The target is a tail assembly chaperone from Gordonia, or possibly one domain of it.

Target sequence: MAKHIITPADSPDVQVEFEIPRAGKAPLEFTVPRIDYSADFEKRLADWAGERMKVTQDGDGADVVPDPISDREAIIAQLRIAGNLKAATVKQIETLTNGELNQIYGIWTEQSKVTVGESEASDS

Starting binder: SKKRNIPFRLYIKLMLILYEAYLKNIKNKLSEEEFEALLEAVKELKEALKEGASDEELEKKRKKIEDMLKEIVEKHRKKKKEKQ

Backbone model:
Amino acid sequence: MAKHIITPADSPDVQVEFEIPRAGKAPLEFTVPRIDYSADFEKRLADWAGERMKVTQDGDGADVVPDPISDREAIIAQLRIAGNLKAATVKQIETLTNGELNQIYGIWTEQSKVTVGESEASDS
Amino acid sequence: SKKRNIPFRLYIKLMLILYEAYLKNIKNKLSEEEFEALLEAVKELKEALKEGASDEELEKKRKKIEDMLKEIVEKHRKKKKEKQ
């Protein structure tokens, strides 16, 4: 009986690897799985956003409604959550320019697009 | 250099997750009218995404939600200043 082999989530085939060269420093390197191979990604993103958006109180007891989540903050949170990135790596990512972050996010979401739309059997 | 080269439908889907978190967490701090308006705007974006609306239409609906959220935050800042 022939078994169907499933690509596991830890396979290098579903990891997206990034290297950001830095003058005079070691490159920033990190890996994020494609979105559909990140366990409970949407739930974990929603849970983080829920905590981020909690109404707090200032020193006078008045409610403080949080600012909306910026595109930059949303991108970093998505990468952090999907990749289970260590705090040290996240701190380094937080130093990147918006141009660098947009390149990373564009590549990551493009390579993940199979998981959002129709599955495509492209194997070139 | 070009700006972000992101699949737009994926971006909208992920932004909807964030907007729904907004709804859940600020519901009790909004008037019924504000909450209903925001809820309806989020629902409209969801349905437009499901129905395959154009990128331009999706962005217009997303921007409407963003503008509503900014107004809510500004209203609360103004209310706080008047109390002080």
């Amino acid at each position: 009986m022939a078994k169907h082999i499933i690509t596991p989530a830890d396979s290098p085939d579903v990891q997206v690897e990034f290297e950001i060269p830095r003058a005079g420093k070691a490159p920033l390197e990190f890996t994020v799985p494609r979105i559909d191979y990140s366990a409970d990604f949407e739930k974990r993103l929603a849970d983080w956003a829920g905590e981020r958006m909690k109404v707090t109180q200032d020193g006078d007891g008045a409610d403080v409604v949080p600012d909306p989540i910026s595109d930059r903050e949303a991108i970093i949170a998505q990468l952090r959550i999907a990749g289970n990135l260590k705090a040290a790596t996240v701190k380094q990512i937080e130093t990147l320019t918006n141009g660098e972050l947009n390149q990373i996010y564009g590549i990551w979401t493009e390579q993940s697009k199979v998981t959002v739309g129709e599955s495509e059997a492209s194997d070139s | 250099s070009k700006k972000r080269n992101i699949p737009f439908r994926l971006y909208i889907k992920l932004m909807l997750i964030l907007y729904e978190a907004y709804l859940k967490n600020i519901k009790n701090k909004l008037s019924e009218e504000e909450f209903e308006a925001l809820l309806e705007a989020v629902k409209e974006l969801k349905e437009a995404l499901k129905e395959g609306a154009s990128d331009e239409e999706l962005e217009k609906k997303r921007k409407k939600i963003e503008d509503m959220l900014k107004e809510i935050v500004e209203k609360h800042r103004k209310k706080k200043k008047e109390k002080q």

Every structure and outcome here is computed, and none rests on a measurement of binding.

What does L14R do in the binder's first helix, where Leu14 lies against the target's Leu45 and Gln78? Predicted binding is reduced. Arginine keeps both contacts and reaches the target's Phe41, while other contacts shift, including a loss between binder Leu10 and target Ile35. A bulky, charged group probably sits poorly in this largely nonpolar patch.

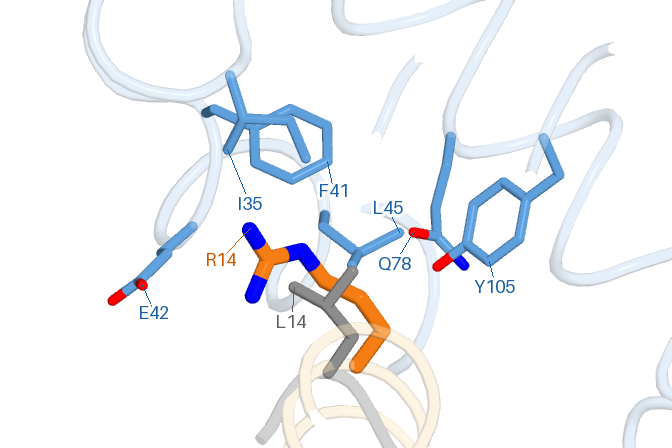
L14R with target Phe41, Leu45 and Gln78, showing the old side chain in gray, the new one in orange and target residues in blue. Each close-up shows one of several predicted models, with close polar atoms joined by dashes; some don't hold up in repeat predictions, and the text doesn't count them.

How does L14Q fare, putting an uncharged polar side chain against the same Leu45 and Gln78? Predicted binding is essentially unchanged. Glutamine keeps both partners, so polarity alone seems tolerable here. The starting sequence remains the working design.

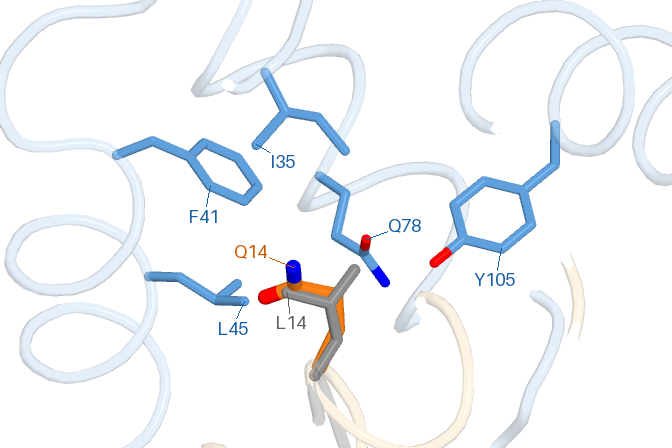
L14Q with target Phe41, Leu45 and Gln78.

What about E36K, a charge reversal in the binder's second helix, where Glu36 has no lasting contact with the target? The replacement is predicted to be neutral and is not kept. Lysine finds no steady partner either, which likely explains why the sign of the charge matters little.

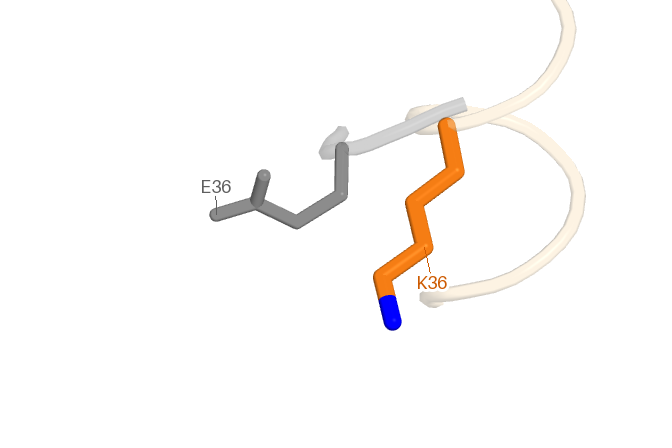
E36K, with no target residue near enough to be drawn.

Does side-chain shape matter in L18I, where the first helix's Leu18 rests on the target's Leu45 and Ile69? This variant is favored by the calculation and becomes the working design. Isoleucine keeps Leu45 and trades Ile69 for Ala49 and Ala74. Elsewhere, binder Tyr11 meets target Tyr105, binder Met15 meets Ala74, and binder Arg62 forms a salt bridge with Asp71. Branching closer to the backbone may seat the helix better on this hydrophobic surface.

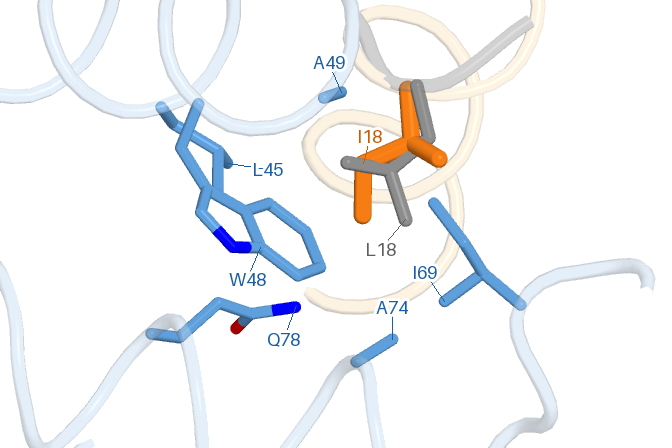
L18I with target Leu45, Ala49, Ile69 and Ala74.

What happens with R62K in the binder's third helix, where Arg62 now pairs with the target's Asp71? Predicted binding is improved, and the working design becomes L18I/R62K. Lysine preserves the salt bridge, while binder Leu10 loses touch with target Val116. A positive charge suits the aspartate, but the contacts do not explain the preference for lysine.

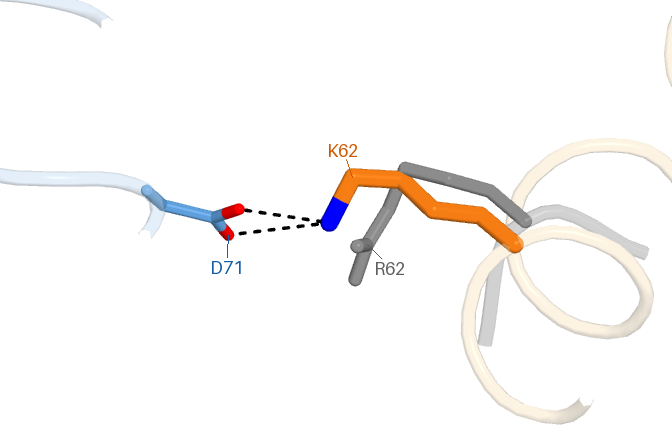
R62K with target Asp71.

How does the first helix respond to N25L, given that Asn25 hydrogen-bonds to the backbone of target Gly50 and lies against Gly50 and Met53? The variant is expected to be a weaker binder. Leucine touches only Gly50, without the hydrogen bond. A purely nonpolar side chain may be a poor neighbor for exposed polar backbone.

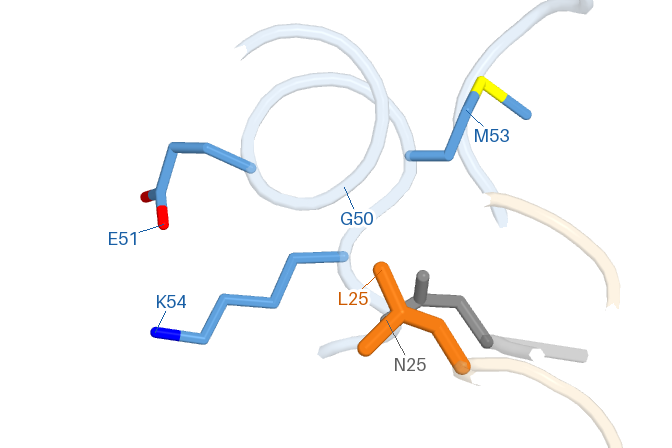
N25L with target Gly50, Met53 and Lys54.

What comes of K80A, near the end of the third helix, where Lys80 only grazes the target's Val64 in the working design? The calculation shows no clear preference, and lysine stays. Alanine just brushes the target's Asp63, suggesting that this peripheral position contributes little with either residue.

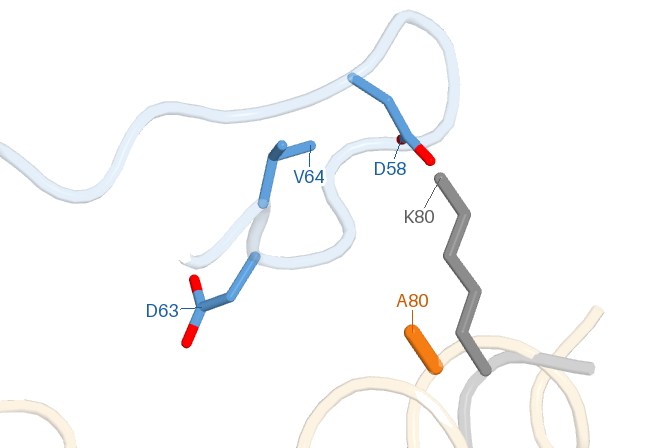
K80A with target Asp58, Asp63 and Val64.

Does R77K make a difference, with the third helix's Arg77 forming a salt bridge to the target's Asp67? Predicted binding stays about the same. Lysine makes the same bridge, so either positive side chain appears to serve, and arginine is retained.

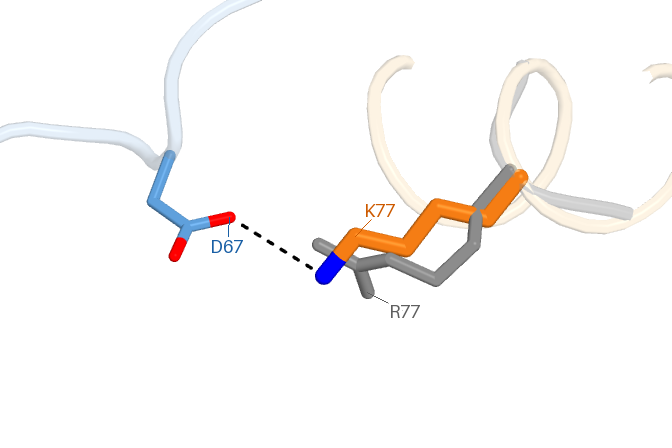
R77K with target Asp67.

What is the effect of I17V, which shortens a first-helix side chain lying across the target's Glu42, Leu45 and Ala46? It is predicted to be neutral. Valine reaches the same residues, so isoleucine's extra carbon seems dispensable. The working design is still L18I/R62K.

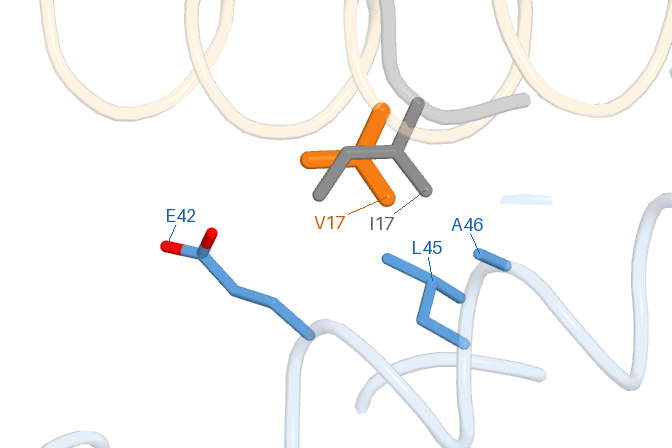
I17V with target Glu42, Leu45 and Ala46.

What follows from A21L, one helical turn along, where the binder's Ala21 sits against the target's Ala49? The variant is strongly disfavored by the calculation. Leucine adds a contact with target Ala46, but binder Ile17 loses Leu45, and binder Ile18 loses Leu45 and Ala49. Leucine may be too long for the place where these helices meet, though the contacts alone do not establish that.

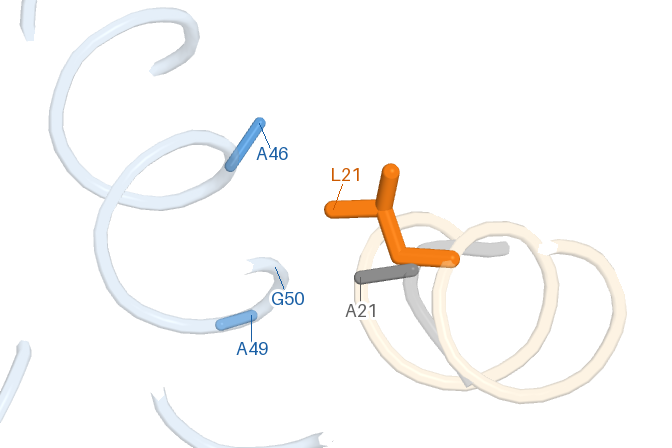
A21L with target Ala46, Ala49 and Gly50.

How does N25H compare with Asn25, which touches target Met53 and bonds to the backbone of Gly50? Predicted binding is about level, and asparagine stays. Like leucine, histidine touches only Gly50 and lacks the hydrogen bond, so losing that bond cannot by itself explain leucine's result. Histidine's polar, mostly uncharged ring may simply suit these surroundings better.

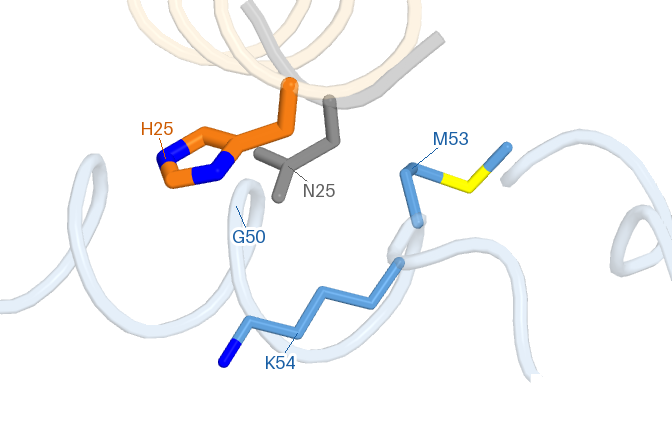
N25H with target Gly50, Met53 and Lys54.

What does E66D change in the third helix, where Glu66 lies near the target's similarly charged Asp71? The replacement is predicted to be neutral and is set aside. Aspartate is shorter but still puts a negative charge near Asp71, so any repulsion presumably persists.

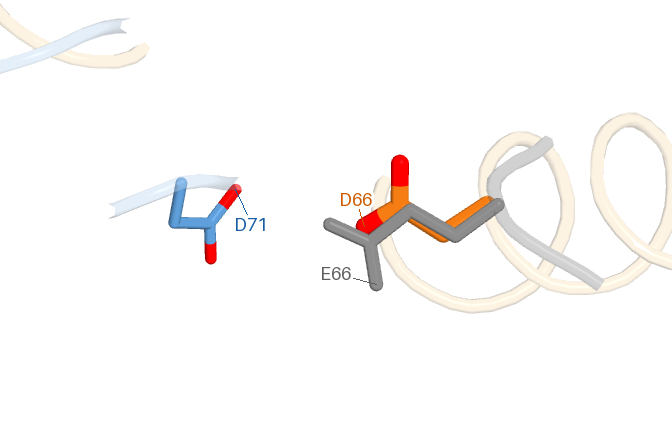
E66D with target Asp71.

How does Y11I play out in the first helix, where Tyr11 hydrogen-bonds to the target's Asp71 and leans on its Tyr105? This variant is inferior by the score. Isoleucine still touches Tyr105 but has no hydroxyl to offer Asp71. The missing bond is a plausible cause, although the aromatic ring disappears with it and may matter too.

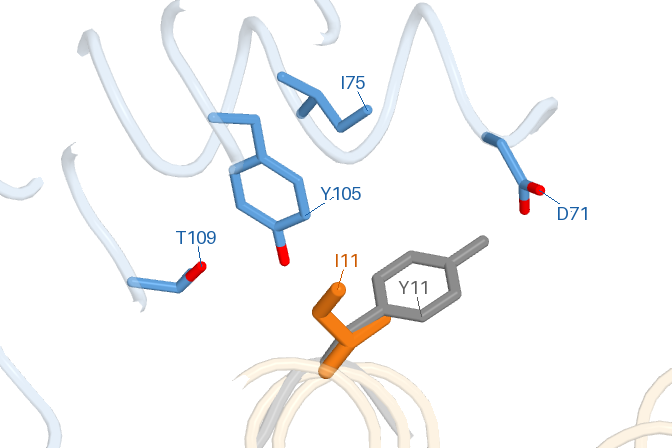
Y11I with target Asp71, Ile75 and Tyr105.

What about N25D, which keeps the shape of Asn25 but charges the group that bonds to target Gly50, beside Met53? Predicted binding is sharply reduced. Aspartate retains only a contact with Gly50, and a new contact between binder Val73 and target Val65 does not compensate. Leucine and histidine lose the same interactions at less cost, which points to the charge: a carboxylate cannot donate a hydrogen bond and is probably repelled by nearby backbone carbonyl oxygens.

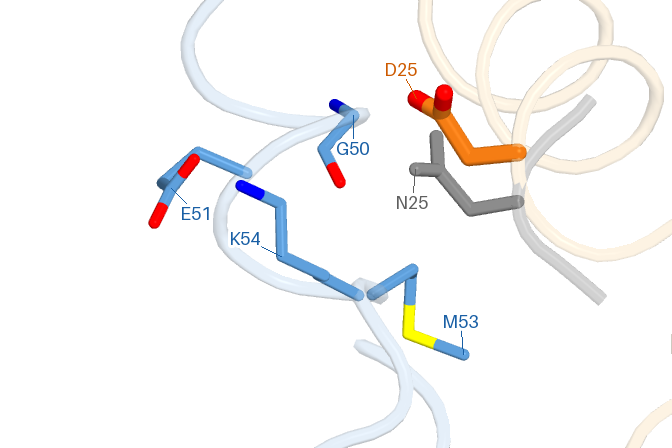
N25D with target Gly50, Glu51, Met53 and Lys54.

What does I18Y do where the binder's Ile18 nestles among the target's Leu45, Ala49 and Ala74? Predicted binding is roughly unchanged, so isoleucine stays. Tyrosine keeps those partners, adds the target's Trp48 and Ile69, and hydrogen-bonds to Gln78 and the Ala74 backbone. Binder Tyr22 also gains a bond to the target's Pro66 backbone, while binder Asn25 packs less against Gly50. The site evidently has room for a ring, but the cost of fitting and burying it may offset the added interactions.

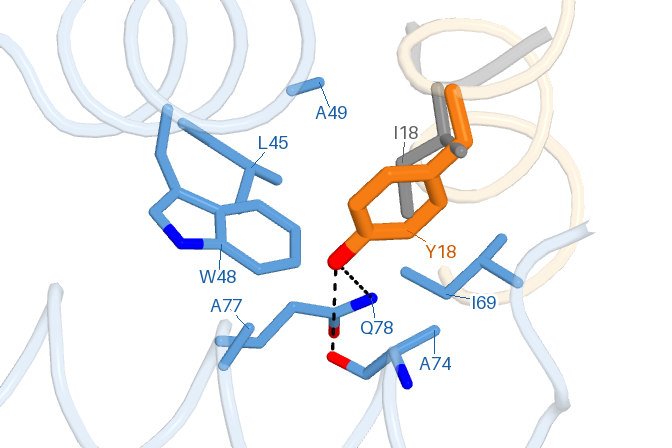
I18Y with target Leu45, Trp48, Ala49, Ile69, Ala74 and Gln78.

How does L14A fare, now that the binder's Leu14 touches target Phe41 as well as Leu45 and Gln78? It is predicted to be neutral and is not adopted. Alanine keeps only Gln78, and binder Leu10 loses target Ile35. Taken with the glutamine result, this suggests that leucine's packing is not essential, and that arginine suffers from the bulk or charge it introduces.

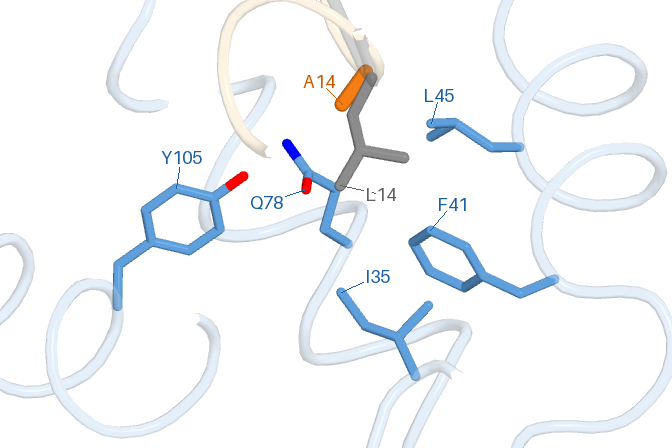
L14A with target Phe41, Leu45 and Gln78.

What happens with A21V, where the binder's Ala21 meets the target's Ala49? The variant is expected to be a stronger binder and joins the working design. Valine touches the target's Ala46, Ala49 and Met53. Binder Ile18 also gains Met53, and binder Tyr22 settles against Pro66 and bonds to its backbone. Ile17 and Ile18 give up the same contacts as with A21L, so those losses cannot explain the opposite outcomes. More likely, compact valine fills the space toward Met53 while leucine is too long to fit comfortably.

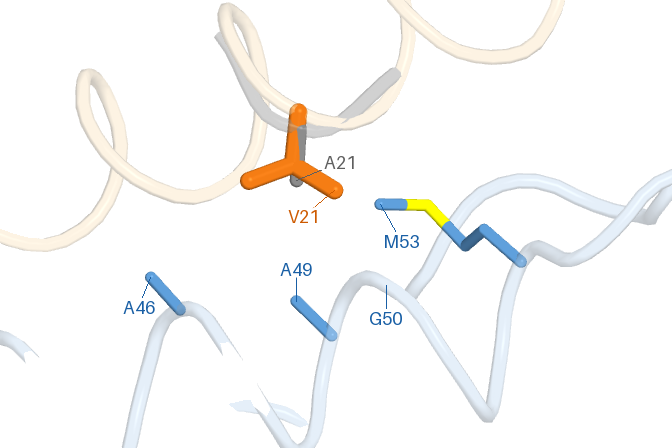
A21V with target Ala46, Ala49, Gly50 and Met53.

The best design overall is L18I/A21V/R62K, which the calculation favors over the start by a wide margin, with a confidently predicted interface.

Final binder: SKKRNIPFRLYIKLMLIIYEVYLKNIKNKLSEEEFEALLEAVKELKEALKEGASDEELEKKKKKIEDMLKEIVEKHRKKKKEKQ

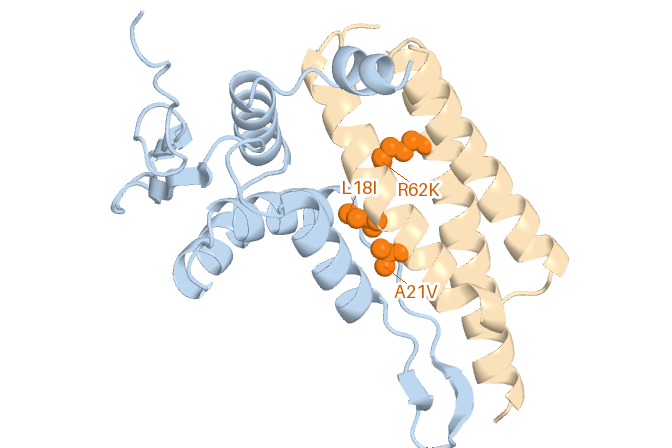
The final complex, with the target in pale blue, the binder in pale orange and the side chains that differ from the start as orange spheres.

For this target, the predictions favor a first helix with a closely fitted hydrophobic face. At binder position 21, against target Ala46, Ala49 and Met53, they prefer valine to alanine and strongly reject leucine. At 18, isoleucine is favored over leucine, and tyrosine does about as well. Position 17 accepts isoleucine or valine, and 14 accepts leucine, glutamine or alanine but disfavors arginine. Binder Leu10, against target Ile35, Thr109, Val114 and Val116, and Tyr22, against Met53 and Pro66, extend this face in the model, though neither is varied.

Around that face, the predictions favor tyrosine over isoleucine at binder position 11, within reach of target Asp71 and Tyr105, and an uncharged polar residue, asparagine or histidine, at 25 beside target Gly50. Leucine and especially aspartate are best avoided at 25. On the third helix, lysine is preferred at 62 opposite target Asp71, and either lysine or arginine serves at 77 opposite Asp67. The replacements tried at 36, 66 and 80 make little predicted difference, so fit along the first helix and the charged partner for Asp71 deserve attention first.